Client: The target is a DHHA2 domain-containing protein from Tetrapoda, possibly a single domain of it: MEEFLQRAKSKLNRSKRLEKVHVVIGHKSCDLDSLISAFTYAYFLDKVSPPGVLCLPVLNIPRTEFNYFTETRFILEELNISESFHIFRDEINLHQLNNEGKLSLTLVGSNVLASEDKTLESAVVKVINPVEQGDAGFEFRESLSSLVVKEILQEAPELITEQLAHLLRGER

The starting binder is a nanobody: QVQLVESGGGLVQAGGSLRLSCAASGSSSKINVMGWYRQAPGKQRELVAAIISDVLIIYADSVKGRFTLSRDNAKNTVYLQMNSLKPEDTAVYYCNVYSNTQYWGQGTQVTVSS

The predicted pose of the binder on its target:
């Protein structure tokens, strides 16, 4: 995970001309389930996408606003996901990428984009958001991470390594 | 190195039940994933059910409410209770285990007659 995030951020910062970018955008709440799910799905896309596609997760807030998420920041550091590897919404020009025809978006934890990003709806290729399971209780409720893990188990079960299993326990 | 012993397959009438088991042995490494996949003739192998880190149980949508996955940690054994079986459940069922690498069972045939 760490090497993936570091390489993705490095490619984003060094590239003067990006070819194709698939962004996995997390929920604005920056809750642990949403963030881990976005990181995990972007990692999966990196392994299964064609060569030449840059896959990266984006936290859907400005970097300075993350300072208020003290518990989430602490847990991510315990999980070895350093804040230096994060890409925040204000650190990537999604509108420019979309105008150049290079952007694909996956939404995690929301069905809709913020009002300032409505023009990016044409770039949305996937939405990962659980449907309420009715009255079955918490043991039958699918989490965001469960939806992501189901897709990985179906398409590339070898990616469920000890590290990913540990990240999923941290969500508990 | 992990060795997998599968059992419990066979022929059953529609609406019937079977219980599959898979015992993992031969390694002291922690087992992070245990589960079942199936493959029908002419189809791709598909997930049936898996347990991850003893915390998450994942089911394919086609088997939810009919199949139950459970694990005996003392024996490193996973069980698949298959109820309300349908002809479309006919397949070879493969045990899958991940520890330091991925291991597959040889498969057990499940045939559901109408």
């Amino acid at each position: 995970m760490e090497e993936f995030l570091q390489r993705a951020k490095s490619k984003l910062n060094r590239s003067k001309r990006l070819e194709k970018v698939h962004v996995v955008i997390g929920h604005k709440s920056c809750d642990l389930d949403s963030l881990i799910s976005a990181f995990t799905y972007a990692y999966f896309l990196d392994k299964v996408s064609p060569p030449g596609v840059l896959c990266l997760p984006v936290l859907n807030i400005p970097r300075t606003e993350f300072n208020y998420f003290t518990e989430t920041r602490f847990i991510l550091e315990e999980l070895n996901i350093s804040e230096s590897f994060h890409i925040f919404r204000d650190e990537i020009n999604l509108h420019q990428l979309n105008n150049e025809g290079k952007l694909s978006l996956t939404l995690v934890g929301s069905n809709v984009l913020a009002s300032e990003d409505k023009t990016l709806e044409s770039a949305v290729v996937k939405v990962i958001n659980p449907v309420e399971q009715g009255d079955a209780g918490f043991e039958f409720r699918e989490s965001l991470s469960s939806l992501v893990v189901k897709e990985i188990l179906q398409e590339a079960p070898e990616l469920i390594t000890e590290q990913l299993a540990h990240l999923l326990r941290g969500e508990r | 190195q992990v060795q997998l012993v599968e059992s419990g397959g066979g022929l059953v009438q529609a609406g019937g039940s079977l219980r599959l088991s898979c015992a993992a042995s031969g390694s002291s490494s922690k087992i992070n994933v245990m589960g079942w996949y199936r493959q029908a003739p002419g189809k791709q192998r598909e997930l049936v059910a898996a347990i991850i880190s003893d915390v998450l149980i994942i089911y394919a949508d086609s088997v939810k409410g009919r199949f139950t996955l459970s694990r005996d940690n003392a024996k490193n054994t996973v069980y698949l209770q298959m109820n309300s079986l349908k002809p479309e459940d006919t397949a070879v069922y493969y045990c899958n285990v991940y520890s330091n690498t991925q291991y597959w069972g040889q498969g057990t045939q499940v045939t559901v007659s109408s």

Where does it sit?

Consultant: All structures and binding effects here are computed predictions, not measurements. Numbering is sequential along each chain, and every residue I mention from 140 upward is the target's.

The site is largely helical. The nanobody's CDR2 lies against Val149, Leu153 and, farther along, Ala165 and Arg169, while CDR3 touches Thr161 in a loop. Framework residues Tyr37 and Leu47 pack on Leu153, and Arg45 and Leu47 hydrogen-bond through their backbones to Gln154. Asp61 and Lys64 form salt bridges with Lys150 and Glu142, respectively.

Client: What does Y59F do? Tyr59, in CDR2, only grazes Lys150.

Consultant: It is predicted to leave binding about the same, so the starting sequence remains our working design, the best so far. Phenylalanine grazes Lys150 too, suggesting that the hydroxyl contributes little.

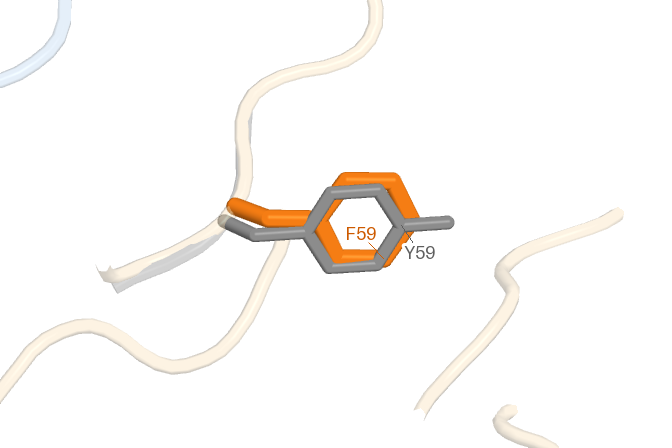
Y59F, with no target residue near enough to draw; close-ups show old side chains in gray, new ones in orange and target residues in blue. The close-ups each come from a single predicted structure, whose polar contacts are dashed; only those that persist from model to model count as bonds in the text.

Client: And I58S? Ile58, also in CDR2, packs against Ser146, Val149, Lys150 and Leu153.

Consultant: That replacement is predicted to weaken binding, and it is dropped. Serine hydrogen-bonds to the Ser146 backbone and the binder's Leu47 gains contact with Lys150, but these apparently cannot make up for isoleucine's broad nonpolar packing.

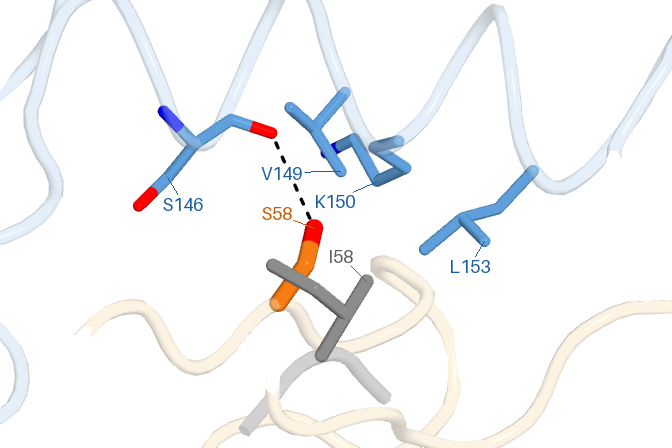
I58S with target Ser146, Val149, Lys150 and Leu153.

Client: Leu56 in CDR2 makes only faint contact with Ser146 and Leu168. What about L56M?

Consultant: It is predicted to strengthen binding and becomes the working design. Methionine packs on Ser145, Ser146 and Val149, probably helped by its longer, flexible chain. Nearby, Ser53 loses its contacts with Ala165 and Arg169, but Ala50 packs on Leu153, Val55 packs on Leu168, and Asp54 forms a salt bridge with Arg169.

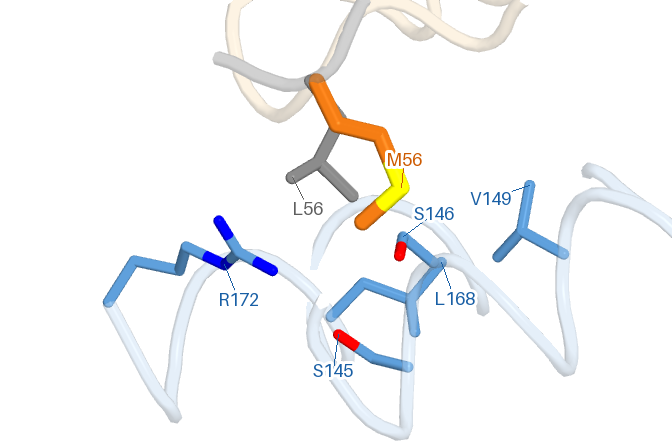
L56M with target Ser145, Ser146, Val149, Leu168 and Arg172.

Client: With Met56 in place, Tyr59 brushes Phe140 and Lys150. How does Y59Q fare?

Consultant: Predicted binding weakens, so tyrosine stays. Glutamine still brushes Lys150, but the binder's Ala50 and Ile52 lose Leu153, and Ile52 also loses Ile160. Since phenylalanine is tolerated, an aromatic ring here may help hold CDR2 in shape.

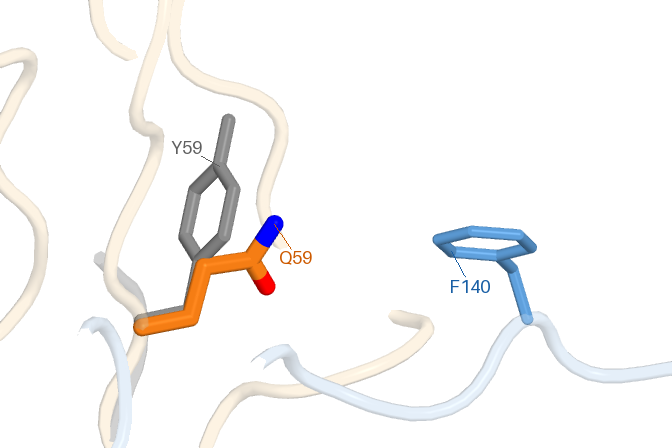
Y59Q with target Phe140.

Client: Suppose I58R comes with N96D. Ile58 lies along the helix around Val149, and Asn96 in CDR3 hardly touches Pro157.

Consultant: Together they are predicted to weaken binding greatly and are discarded. No reliable binding arrangement emerges, so there are no new contacts to describe. A long, positive arginine may fit poorly among nonpolar groups beside Lys150, but its effect cannot be separated from the aspartate's.

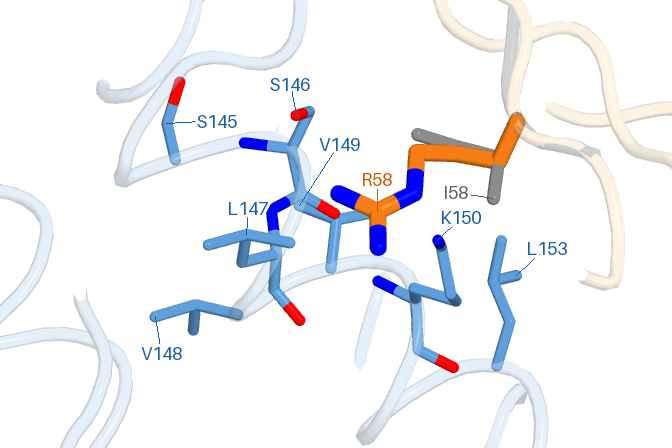
I58R laid onto the working design's pose, with target residues including Ser146, Val149, Lys150 and Leu153.

Client: What about I58S in the Met56 design, where Ile58 has the same partners as before?

Consultant: Here it is predicted to weaken binding sharply, and Ile58 stays. Serine only skims Ser146, Lys150 and Leu153. Asn32 gains Ala165, but Ile52 loses Ile160, Val55 loses Leu168, and the Asp54 salt bridge breaks. Isoleucine seems to seat the whole loop.

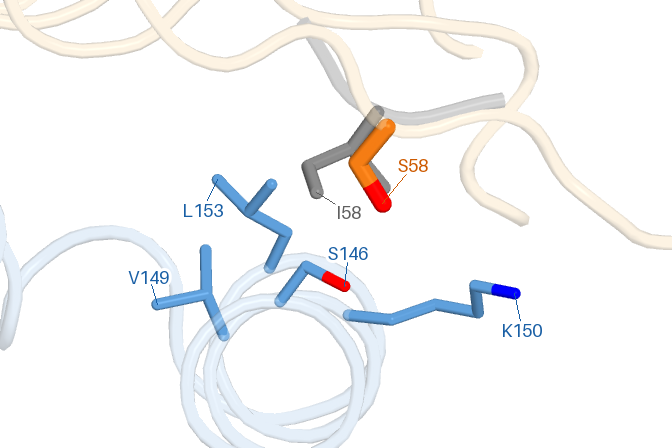
I58S in the Met56 design, with target Ser146, Val149, Lys150 and Leu153.

Client: Asp54 in CDR2 pairs with Arg169. What happens with D54T?

Consultant: The replacement is predicted to weaken binding and is set aside. Threonine finds no lasting partner, and Val55 comes off Leu168. The binder's Lys30 no longer sits near the like-charged Arg169, but that relief apparently does not offset the losses.

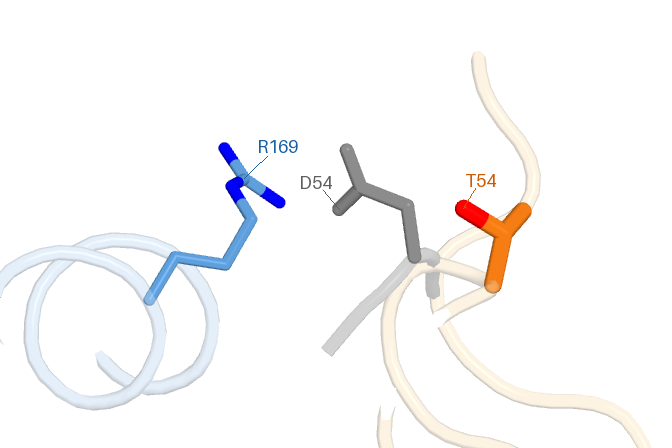
D54T with target Arg169.

Client: And M56Q, given that Met56 packs on Ser145, Ser146 and Val149?

Consultant: Weaker binding is predicted, so methionine remains. Glutamine hydrogen-bonds to Ser145 in place of that packing. Ser53 regains Arg169, but Ala50 and Ile52 lose Leu153, and Asp54 loses its salt bridge. The side chains are similar in length, so methionine's nonpolar character probably matters.

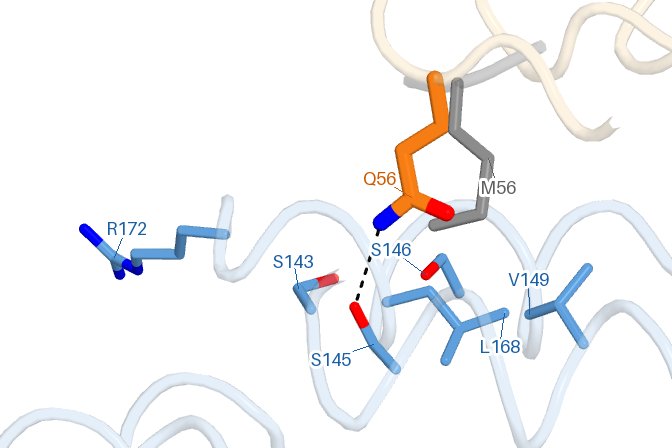
M56Q with target residues including Ser145, Ser146, Val149 and Leu168.

Client: Ile52 in CDR2 rests on Val149, Leu153 and Ile160. What does I52L do?

Consultant: Predicted binding hardly changes, and the working design stands. Leucine keeps Val149 and Ile160, though both it and Ala50 lose Leu153. This hydrophobic patch seems to accept either branching pattern.

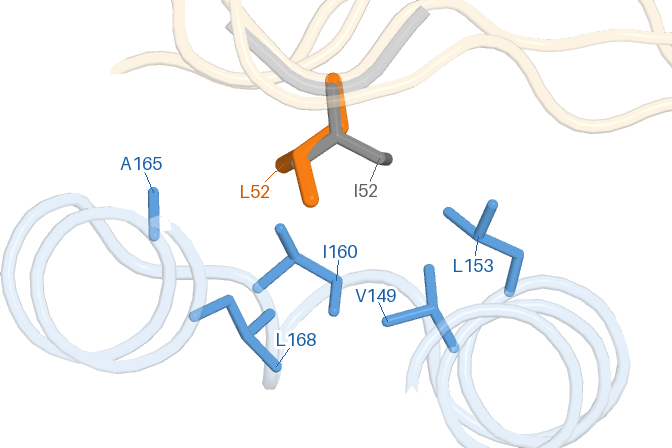
I52L with target Val149, Leu153, Ile160, Ala165 and Leu168.

Client: Consider D54K with Y98H. Asp54 pairs with Arg169, and Tyr98 in CDR3 packs on Glu158, Ile160 and Thr161.

Consultant: The pair is predicted to leave binding much as it is and is not kept. Lysine has no steady contact, while histidine packs on Glu158 and Ile160 and hydrogen-bonds to the Ile160 backbone. Ser53 gains Arg169, and Ala50 and Ile52 lose some packing. The new hydrogen bond might offset the lost salt bridge, but neither replacement is isolated.

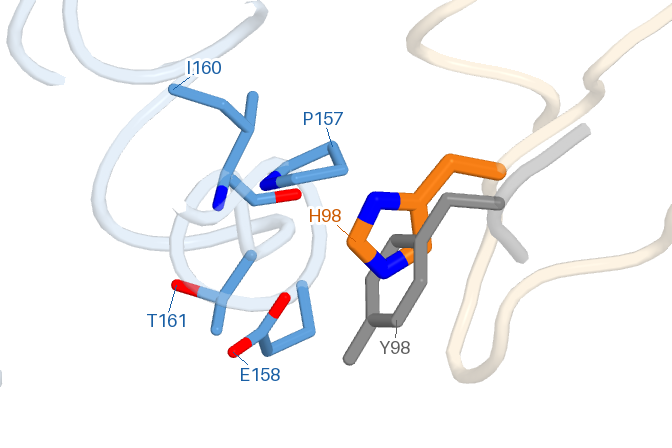
Y98H with target Pro157, Glu158, Ile160 and Thr161.

Client: What if D54L alone replaces that partner of Arg169?

Consultant: It is predicted to weaken binding, so Asp54 stays. Leucine makes no stable contact, and Ala50, Val55 and Met56 lose Leu153, Leu168 and Ser145, respectively. As with threonine, removing the charge pair may loosen the neighboring packing.

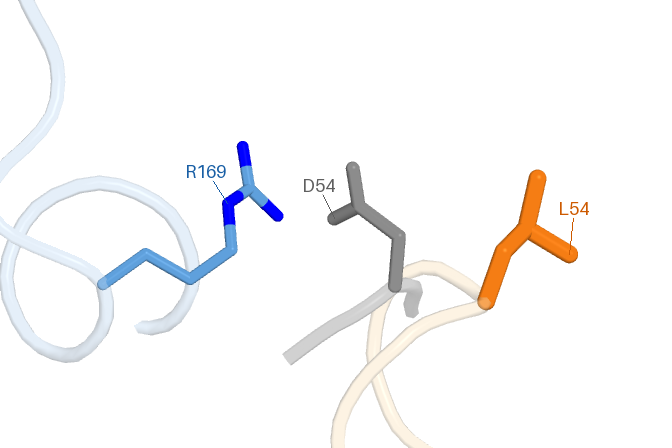
D54L with target Arg169.

Client: How about Y98N, where tyrosine lies on Glu158, Ile160 and Thr161?

Consultant: This design is predicted to strengthen binding and takes over as the working design, carrying Met56 and Asn98. Asparagine hydrogen-bonds to the backbone at Pro157 and Ile160. Histidine also reaches that backbone, so the loop appears to suit a compact polar partner better than a large ring resting on it.

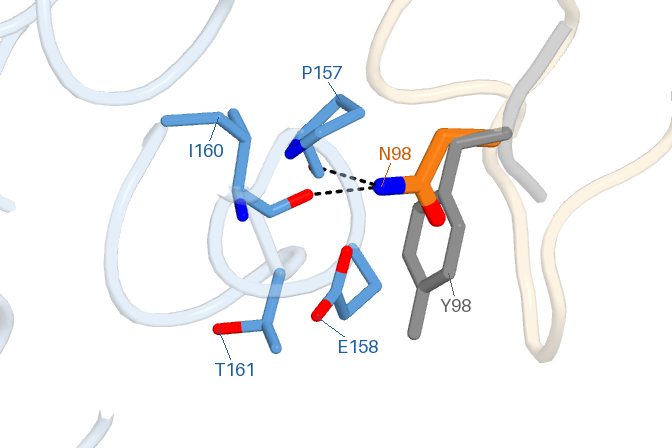
Y98N with target Pro157, Glu158, Ile160 and Thr161.

Client: In this design Ile52 touches Val149 and Ile160. What does I52L do here?

Consultant: Again, little change in binding is predicted, and isoleucine stays. Leucine retains only Val149, while Val33 in CDR1 picks up Leu153, perhaps compensating.

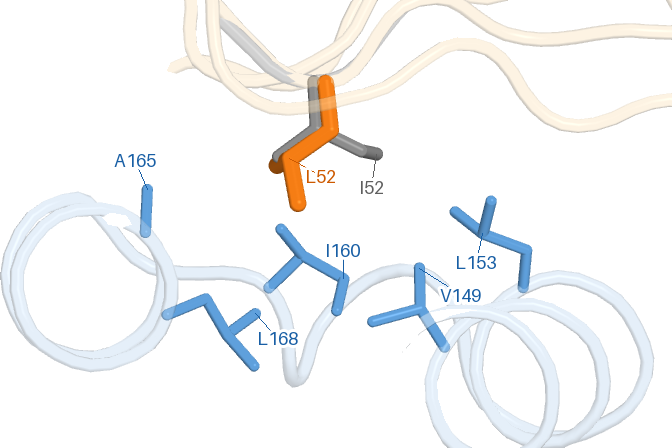
I52L in the Asn98 design, with target Val149, Leu153, Ile160, Ala165 and Leu168.

Client: And I52L together with D54S, which also replaces the aspartate paired with Arg169?

Consultant: Binding is predicted to stay about level, so neither is adopted. Leucine shifts to Ala165 and Leu168, and serine has no steady partner. Asn32 gains Ala165 and Val33 gains Leu153, while Val55 loses Arg169 and Ile58 loses Leu153. The salt bridge seems dispensable in this combination, though the contacts do not clearly explain why.

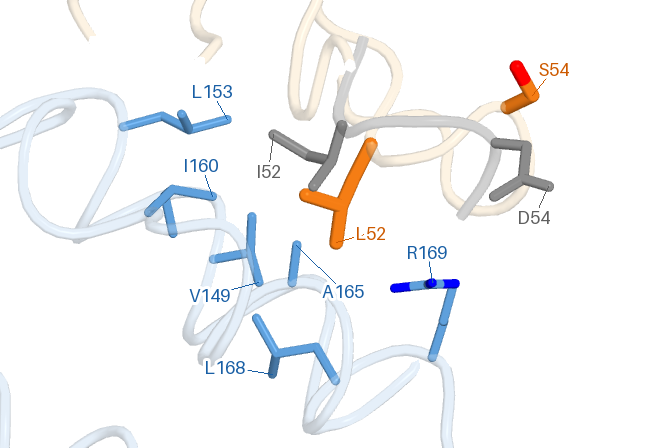
I52L and D54S with target residues including Val149, Ile160, Ala165, Leu168 and Arg169.

Client: Ala50 in CDR2 packs on Leu153. What comes of A50S?

Consultant: It is predicted to make little difference to binding, and alanine remains. Serine packs on Leu153 too, presumably because it is nearly as small. Asp54 adds packing on Arg169, while Gln102 loses Glu158.

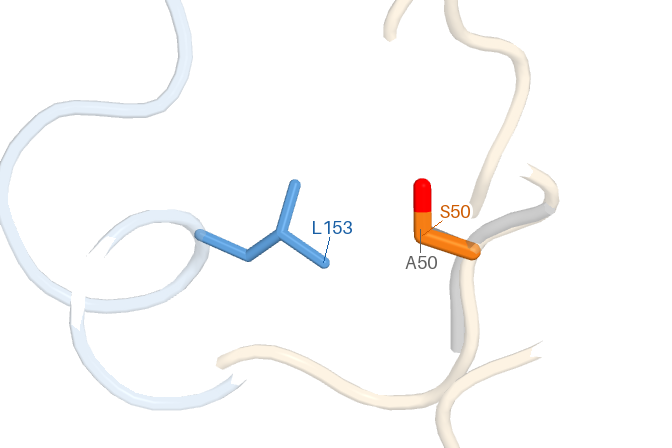
A50S with target Leu153.

Client: What about N32V with S53D? Asn32 in CDR1 lies on Thr161 and Glu162, and Ser53 in CDR2 just grazes Ala165 and Arg169.

Consultant: The pair is predicted to strengthen binding, and both join the working design. Valine keeps the packing on Thr161 and Glu162, and Asp53 joins Asp54 in a salt bridge to Arg169. The added charge pairing is a plausible cause, but valine's nonpolar surface could contribute too, and neither appears alone.

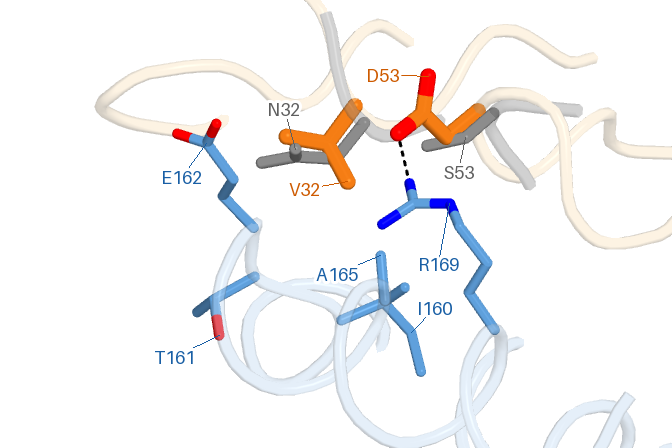
N32V and S53D with target Ile160, Thr161, Glu162, Ala165 and Arg169.

Client: Take K30R with D53G. Lys30 in CDR1 sits near the like-charged Arg169, with which Asp53 pairs.

Consultant: Predicted binding is roughly unchanged, and the working design holds. Arg30 packs on Glu162 and forms a salt bridge with it, while glycine has no lasting contact. One charge pair may simply stand in for the other.

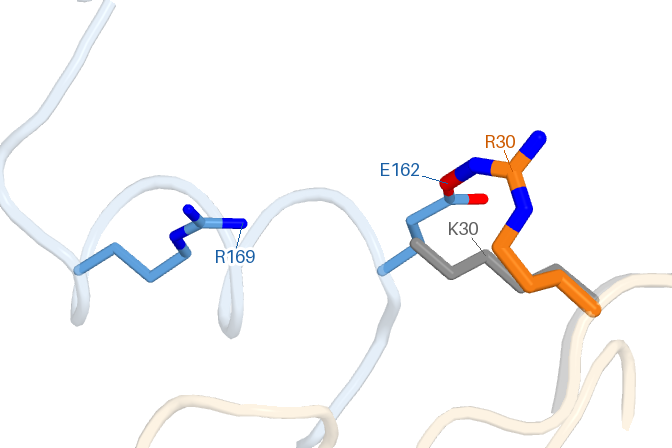
K30R with target Glu162 and Arg169.

Client: And D54N with Q102L? Asp54 pairs with Arg169, and Gln102 in CDR3 packs on Pro157 and Glu158.

Consultant: These are predicted to leave binding about the same and are not carried forward. Leucine keeps glutamine's contacts, and asparagine packs on Arg169. Asp53 trades its salt bridge for a backbone hydrogen bond to Arg169, Val55 gains Ala165, and Ala50 loses Leu153. The new contacts may balance those lost.

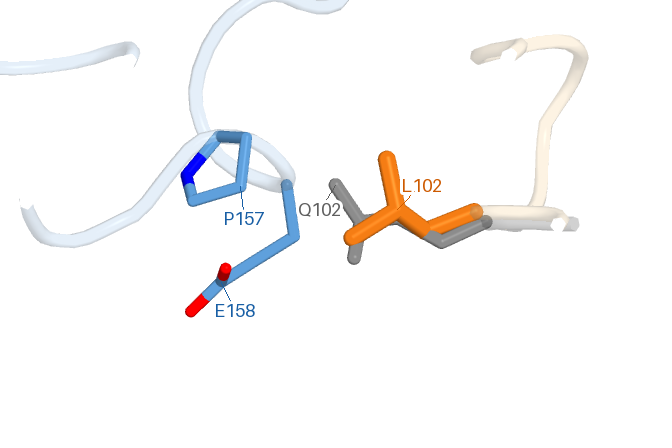
Q102L with target Pro157 and Glu158.

Client: Which design comes out best overall?

Consultant: The one with N32V, S53D, L56M and Y98N. It is predicted to bind far more strongly than the start, and its interface is modelled with confidence. Its sequence is: QVQLVESGGGLVQAGGSLRLSCAASGSSSKIVVMGWYRQAPGKQRELVAAIIDDVMIIYADSVKGRFTLSRDNAKNTVYLQMNSLKPEDTAVYYCNVNSNTQYWGQGTQVTVSS

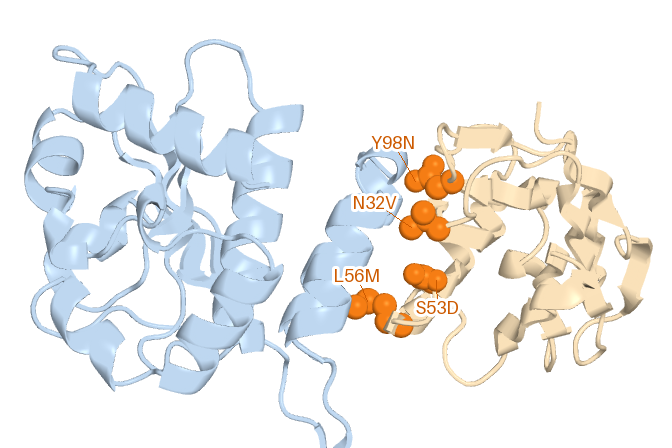
The final complex, with the target pale blue, the binder pale orange and the side chains that differ from the start as orange spheres.

Client: So what does this target want from a binder?

Consultant: The predictions favor nonpolar CDR2 side chains over Val149, Leu153, Ile160 and Leu168: isoleucine at 58, methionine at 56, and isoleucine or leucine at 52. An aromatic residue at 59 and a small one at 50 suit this arrangement, and the framework retains its contacts with Leu153, Gln154, Lys150 and Glu142.

Around that core, they favor asparagine at 98 for the backbone of Pro157 and Ile160, and Val32 together with Asp53, which faces Arg169 alongside Asp54. Those salt bridges can be traded away in some combinations without predicted gain or loss.

They disfavor serine at 58, glutamine at 56 or 59, threonine or leucine alone at 54, and Arg58 combined with Asp96. In the nonpolar core, giving up packing for a hydrogen bond is predicted to weaken binding, whereas at the Pro157 loop a similar exchange is predicted to strengthen it.